The starting design is a nanobody modelled against a DUF4304 domain-containing protein from the Parcubacteria group. Its CDR3 lies along a strand near the beginning of the target chain, while CDR1 and CDR2 meet the following loop and the target's C-terminal end.

Target sequence: MTFRINNLNYNLTELVRRLGYRPIGYTPQNELNCVRPLGGDYPRFHIYLKEDPRIITFNIHLDQKKPSYEGTAAHAGDYESDAVKQEVEWLKKVIYESA

Starting nanobody: EVQLVESGGGLVQPGGSLTLSCAASGFTVSRYVMAWYRQAPGKKRELVAGIKRRGTPFYDDSVKGRFTISRDNAKNSVYLQMNSLRAEDTAVYYCARLAVFVDDDERTVWGQGTLVTVSS

Backbone model:
């Protein structure tokens, strides 16, 4: 799931730590790679931040250790989709309140 | 109706100072992120300075230490104090009311701009 904010000259490392995320490096596409565990090693939220001069793009997904077997993907997909939607709503709320 | 009206632009020598003013109407400036942008000929419109709803300023690195943004809630106005002006500061300066989210229905509101020319 993706959303975009106007770039208010953010320090990206400070921003993601305020959002409860830990940076783990940059992708080859120069995106900041961050994780937030949900109580164990997995599952965990995974965000990528692409910073442009005017816009910061967030791409969020739920990172699972092992792929689901195809026959069970429908139920796992529904829970994953709802969890990601709730995380995006939370991220947007925190970002809005700090702006 | 929501409006932003800039003033205070003009011709100034390098090393000089100007104060830009932005008078807002139709909304309360302290409820929004307010900012100054500039656009030089042939360049993209770029952030110069902003002020968050709680009053924390932020600046582009190129103007840090030379420019100061401020807000007067009683006058519903935002100001940009520009000191130690350089030729590269020559641009049209725009006041803006920023949306936090790019896809938000509350779009960025722009003023018409005020020209600042720094010429030796």
């Amino acid at each position: 799931m993706t959303f975009r904010i106007n770039n208010l000259n953010y320090n990206l490392t400070e921003l993601v730590r305020r959002l409860g995320y830990r940076p783990i490096g940059y992708t080859p596409q120069n995106e900041l790679n961050c994780v937030r565990p949900l109580g164990g090693d997995y599952p965990r939220f995974h965000i990528y931040l692409k910073e442009d001069p005017r816009i910061i793009t967030f791409n969020i997904h739920l990172d699972q250790k092992k792929p689901s077997y195809e026959g069970t993907a429908a139920h796992a997909g529904d829970y994953e989709s709802d969890a990601v939607k709730q995380e995006v709503e939370w991220l947007k709320k925190v970002i809005y309140e700090s702006a | 109706e929501v409006q932003l009206v800039e003033s205070g632009g003009g011709l100034v020598q390098p090393g000089g100072s100007l104060t830009l003013s932005c008078a807002a109407s139709g909304f309360t400036v302290s409820r929004y992120v307010m900012a100054w942008y500039r656009q030089a000929p042939g360049k993209k419109r770029e952030l110069v300075a902003g002020i968050k709803r709680r009053g924390t300023p932020f600046y582009d690195d190129s103007v840090k230490g030379r420019f100061t943004i401020s807000r007067d809630n009683a006058k519903n106005s935002v100001y940009l104090q520009m000191n130690s002006l350089r030729a590269e500061d020559t641009a049209v300066y725009y006041c803006a009311r920023l949306a936090v989210f790019v896809d938000d229905d509350e779009r960025t509101v722009w003023g018409q701009g005020t020209l600042v020319t720094v010429s030796s």

Residues are numbered sequentially along each chain, without an antibody numbering scheme. In CDR3, the backbones of A99, V100 and V102 hydrogen-bond to target strand residues N6 and R4. Binder F101 nestles between that strand and the helix carrying target K92, I95 and Y96, and binder D103 forms a salt bridge with target R4. From CDR2, R53 hydrogen-bonds to target Y96 and A99, while binder V33 and F58 rest against target L8.

All structures here are computed, and each mutation's effect is inferred from a prediction of the interface rather than measured. The starting design is the running best until a mutant overtakes it.

The first mutant, R53->L in CDR2, comes out far behind in the prediction. The arginine hydrogen-bonds to the side chain of target Y96 and to the backbones of target Y96 and A99. Leucine touches both residues and makes a backbone bond to the latter, but its side chain cannot donate hydrogen bonds. Helix ends expose carbonyl oxygens, which probably makes this spot better suited to arginine.

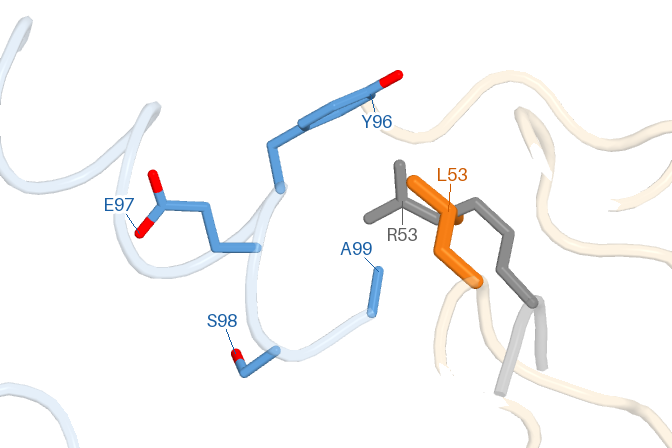
R53->L beside target Y96, E97, S98 and A99, with the old side chain in gray, the new one in orange and target residues in blue. These views use one predicted model apiece and draw its polar contacts as dashes; a bond that most other predictions lack is treated as absent in the text.

Pairing Y59->L in CDR2 with V100->E in CDR3 puts the design behind the running best. Position 59 keeps its backbone hydrogen bond to target N9. Glutamate at 100 still meets target Y96, but loses valine's backbone pairing with target N6 and its contact with target A99. A charge may be unwelcome in this partly hydrophobic spot, though the two mutations cannot be judged separately.

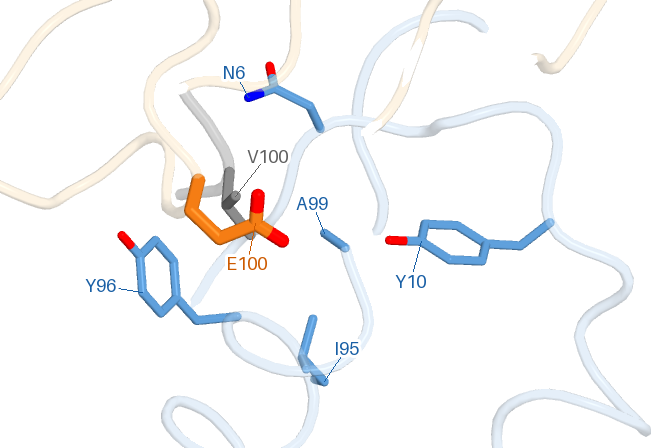
V100->E among target N6, Y10, I95, Y96 and A99.

With V102->A in CDR3, the prediction is about level. Alanine preserves the backbone bond to target R4 and still touches target R4, I5 and I55. Its contact with target N6 goes, as do those of binder F101 with target F3 and I95, at no apparent cost. The running best keeps its valine.

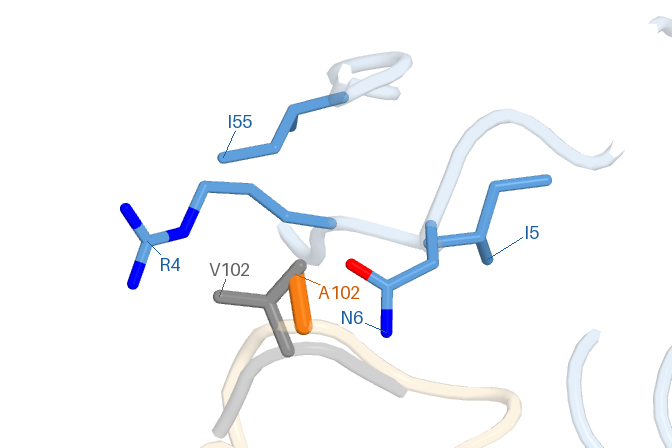
V102->A with target R4, I5, N6 and I55.

The CDR1 mutation V33->Y falls far behind. Tyrosine touches target L8 and A99 just as valine does, but binder R53 loses its hydrogen bond to target A99, and binder V100 no longer reaches that residue. The large ring may crowd the target's C-terminus and unsettle the neighbours that hold it.

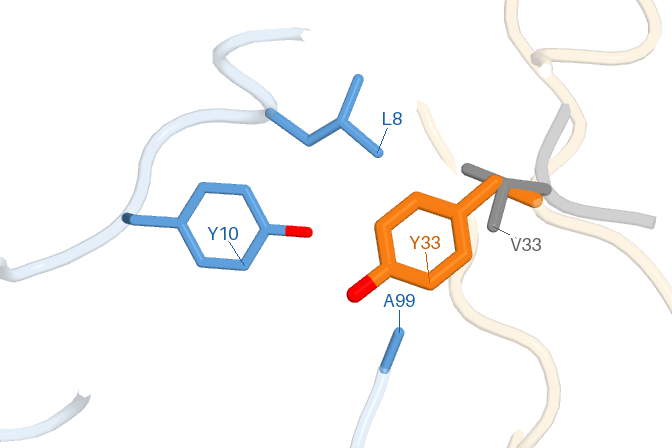
V33->Y near target L8, Y10 and A99.

A mutant combining R53->W in CDR2 and V102->Q in CDR3 lands far behind in the prediction. It cannot be placed reliably on the target, so its contacts are unknown. Giving up arginine's hydrogen bonds at the helix end is a plausible cost, but the polar glutamine beside the target strand may also contribute.

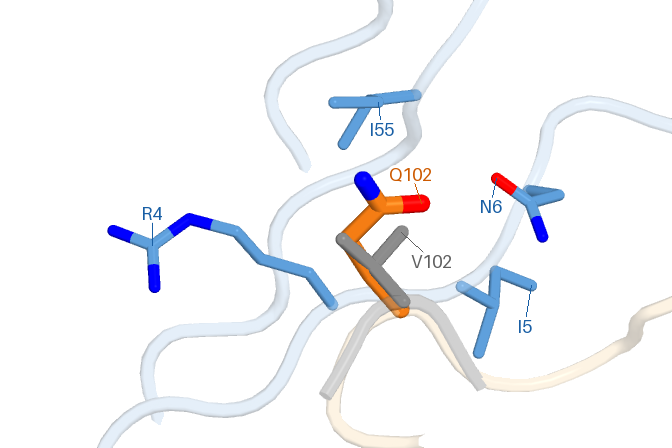
V102->Q with target R4, I5, N6 and I55.

V100->P, in CDR3, comes out behind. Proline stays against target Y96 but gives up the contact with target A99 and the backbone bond to target N6. Because proline has no amide hydrogen and restricts the backbone, it often pairs poorly with a strand. The glutamate mutant loses the same contacts, which suggests that they matter.

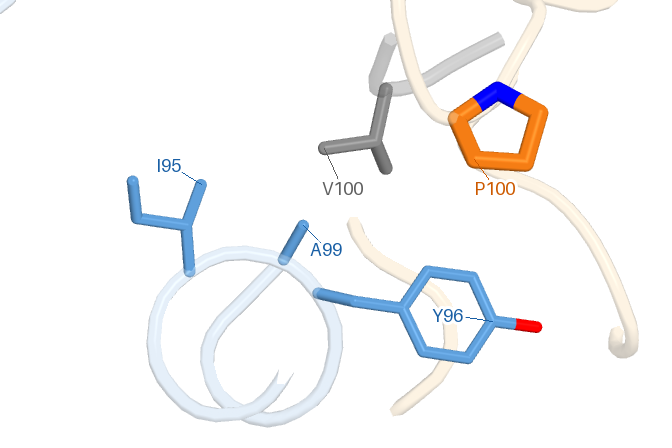
V100->P beside target I95, Y96 and A99.

In CDR2, K52->V leaves the design far behind the running best. Both lysine and valine lie against target A99, so the contacts do not explain the drop. Lysine's length, or its positive charge near the target's C-terminus, may supply something that valine cannot.

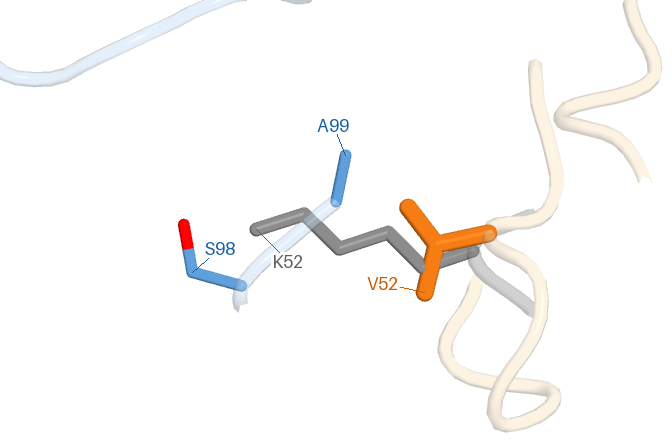
K52->V next to target S98 and A99.

The CDR3 mutant V102->F roughly ties with the running best and is not kept. Phenylalanine holds the backbone bond to target R4 and the contacts with target R4, I5 and I55, while losing target N6. Alanine behaves much the same way, so size alone seems to count for little here.

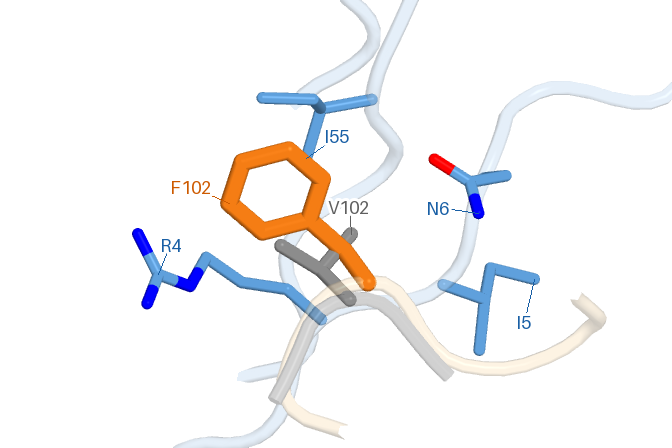
V102->F with target R4, I5, N6 and I55.

At the same position, V102->I comes out ahead in the prediction and becomes the running best. Isoleucine retains the backbone bond to target R4 and touches target R4, I5 and N6, though not I55 in this model. Binder D103 also settles against target R4. A slightly larger side chain that keeps valine's strand-favoring beta branch may fit well, but the contacts change too little to establish that.

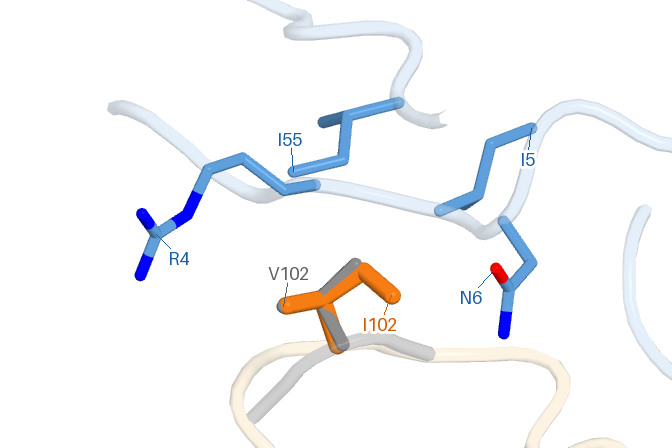
V102->I with target R4, I5, N6 and I55.

Built on the I102 design, the binder mutations R54->H in CDR2 and F101->Y in CDR3 come out far behind. Binder R54 only grazes target E97, and histidine finds no lasting contact. Tyrosine at 101 adds a hydrogen bond to the backbone of target K92 but loses phenylalanine's contacts with target F3 and I95. Its hydroxyl may shift the ring out of a hydrophobic seat, although the histidine could share the blame.

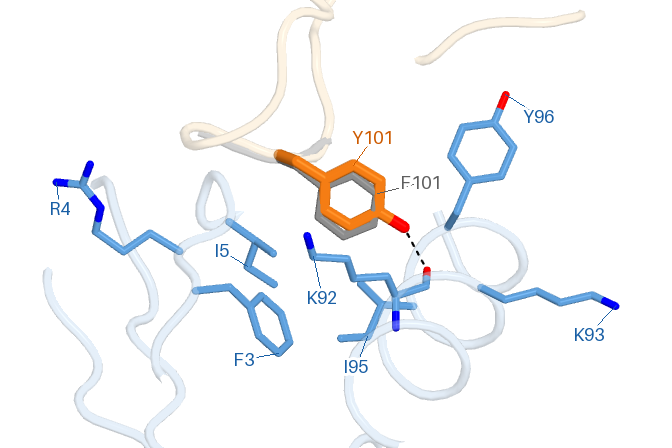
F101->Y among target F3, I5, K92, I95 and Y96.

Together, V33->T in CDR1 and L98->F in CDR3 trail far behind the running best. Threonine trades valine's packing against target L8 and A99 for a hydrogen bond to the backbone of that alanine. Phenylalanine presses on target N6 and L8, which leucine only brushes. Meanwhile, binder R53 exchanges its bond to the target Y96 side chain for one to the target E97 backbone, and binder D103 loses some contact with target R4. The new contacts apparently fail to repay those disturbed.

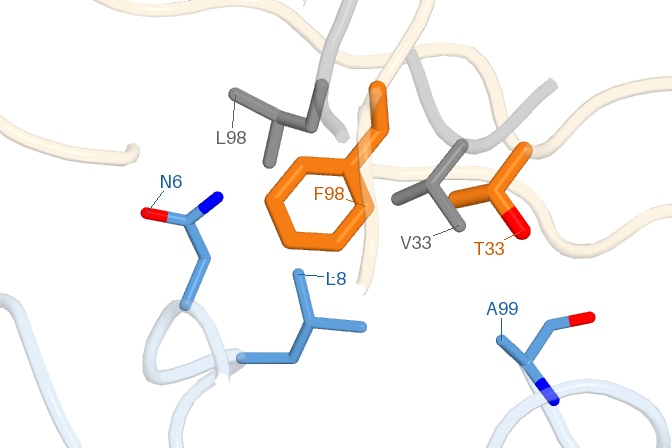
V33->T and L98->F with target N6, L8 and A99.

The prediction places V33->M in CDR1 with F101->W in CDR3 far behind. No dependable arrangement of the complex emerges. Valine against target L8 and phenylalanine between the target's strand and helix are both replaced by larger residues, so crowding at either site is a possible cause.

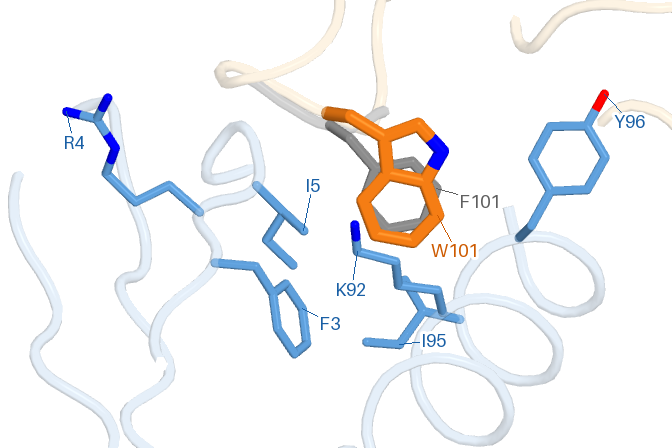
F101->W among target F3, I5, K92, I95 and Y96.

The neighbouring CDR3 mutations A99->H and V100->M leave the prediction essentially unchanged and are not carried forward. Both positions keep their backbone bonds to target N6, and methionine touches target L8 and A99 where valine touches Y96 and A99. Set beside the glutamate and proline mutants, this suggests that position 100 tolerates another hydrophobic side chain if the strand pairing survives.

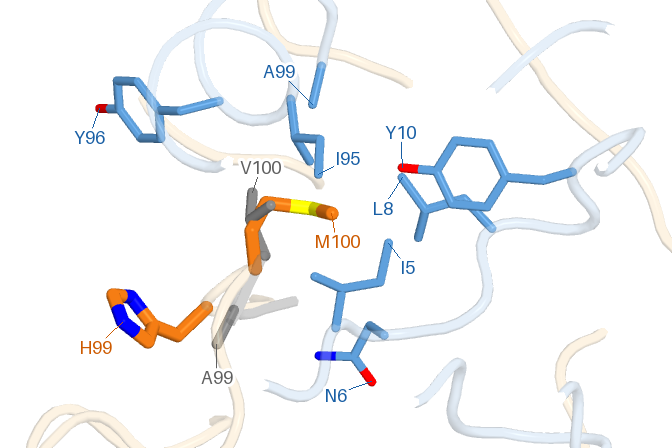
Binder V100->M and A99->H with target I5, N6, L8, Y96 and A99.

I102->Y, in CDR3, falls behind the running best. The backbone bond to target R4 remains, but the ring touches target I55 in place of N6, and binder F101 loses target F3. Similar losses cost the alanine mutant nothing against valine, so the result may mostly reflect giving up isoleucine's advantage.

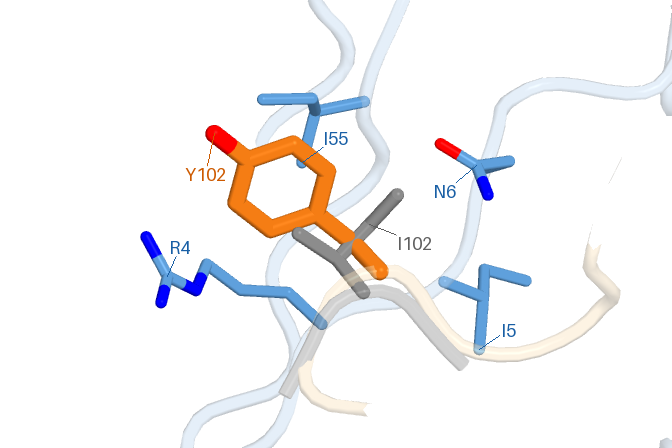
I102->Y with target R4, I5, N6 and I55.

Combining F58->Y in CDR2 with A99->V in CDR3 moves the design ahead, and both mutations join I102 in the running best. Tyrosine keeps phenylalanine's contact with target L8 and extends to target N9, a polar neighbour suited to its hydroxyl. Valine makes the same backbone bond to target N6 as alanine and may steady CDR3 in an extended shape. Either mutation, or both, could account for the gain.

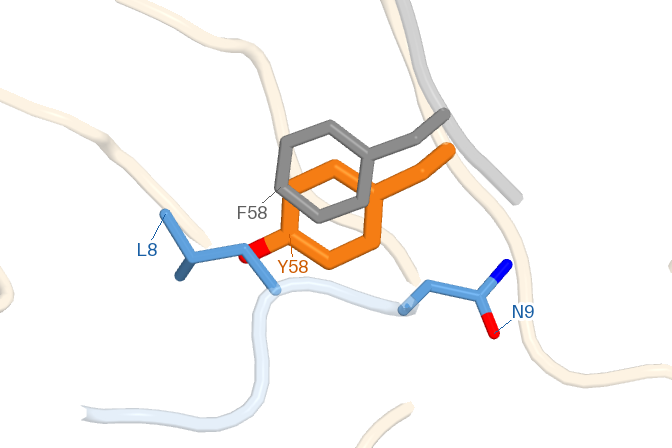
F58->Y beside target L8 and N9.

R53->M, in CDR2, comes out behind in the prediction. Like leucine, methionine lies against target Y96 and A99 and makes a backbone bond to the latter, but lacks arginine's side-chain hydrogen bonds. Binder Y59 also loses its bond to target N9. A long, flexible side chain seems insufficient here without the polar tip.

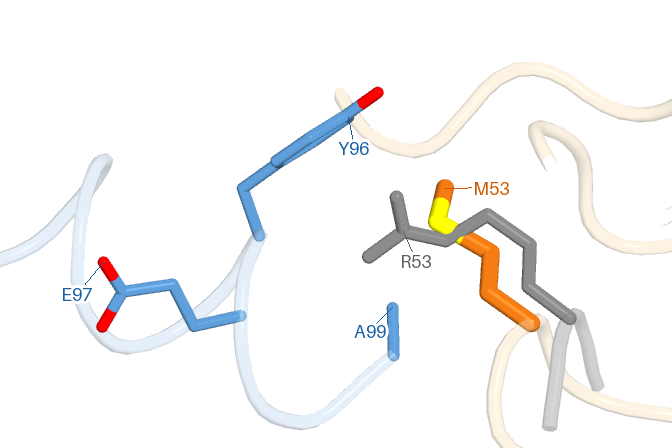
R53->M near target Y96, E97 and A99.

The CDR3 mutation T108->D pulls ahead and is added to the running best. Threonine scarcely reaches target N6, whereas aspartate hydrogen-bonds to it and forms a salt bridge with target R54. The gain probably comes from giving an underused position a negative charge within reach of both an amide and a positive side chain.

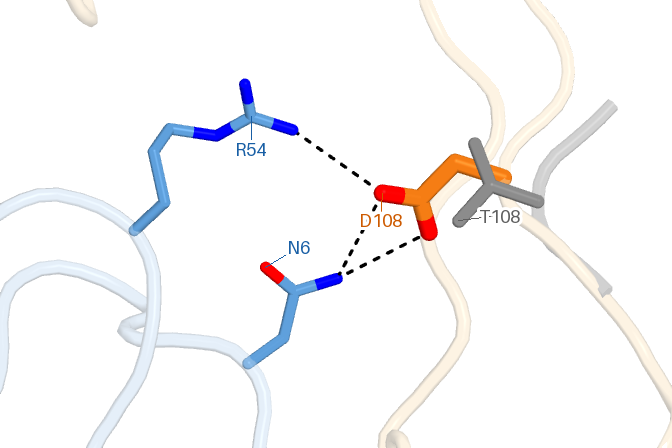
T108->D with target N6 and R54.

With Y58->Q in CDR2 and I102->Y in CDR3, the mutant comes out behind. Glutamine replaces the ring's packing against target L8 and N9 with hydrogen bonds to their backbones. Tyrosine at 102 keeps the backbone bond to target R4 and gains a bond to target N6, but neither it nor binder D103 packs against that arginine any longer. Since I102->Y also falls behind on its own, the glutamine's effect remains uncertain.

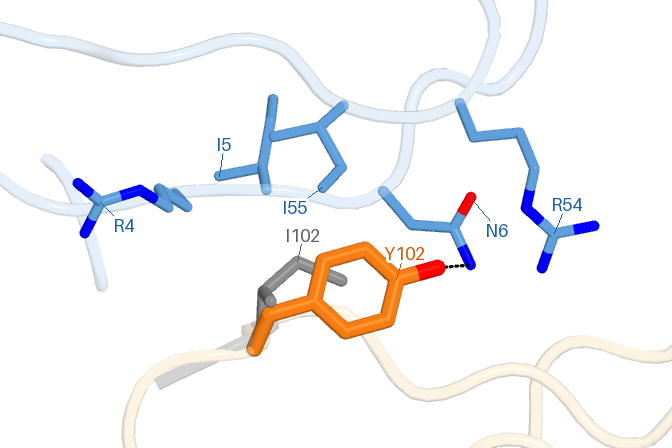
I102->Y with target R4, I5, N6, R54 and I55.

The best design overall carries F58->Y, A99->V, V102->I and T108->D. It comes out far ahead of the start in the prediction, and its interface is modelled with confidence. The framework takes part too, with binder Y37 and W110 against target R54 and binder L47 against target N9.

Final nanobody: EVQLVESGGGLVQPGGSLTLSCAASGFTVSRYVMAWYRQAPGKKRELVAGIKRRGTPYYDDSVKGRFTISRDNAKNSVYLQMNSLRAEDTAVYYCARLVVFIDDDERDVWGQGTLVTVSS

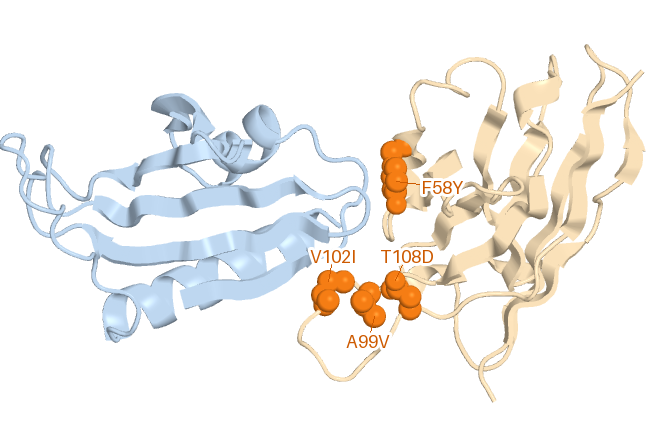
The whole final complex, with the target in pale blue, the binder in pale orange and the side chains that differ from the start as orange spheres.

Against this target, the predictions favor a CDR3 whose backbone at 99, 100 and 102 hydrogen-bonds to target N6 and R4. Its preferred side chains are hydrophobic: valine or perhaps methionine at 100, phenylalanine at 101 between strand and helix, and isoleucine at 102. Aspartates at binder 103 and 108 answer the charges of target R4 and R54. Near the target's C-terminus, the predictions favor a small hydrophobic valine at binder 33, lysine at 52 and a hydrogen-bonding arginine at 53. Tyrosine at binder 58, over target L8 and N9, is favored in combination with valine at binder 99.

The predictions argue against proline, and possibly a negative charge, at binder 100, as well as hydrophobic replacements at 52 or 53, a bulky ring at 33 and tyrosine in place of isoleucine at 102. Changing binder F101 also looks risky, though that evidence comes only from double mutants. An added hydrogen bond appears most useful when it leaves the existing packing intact.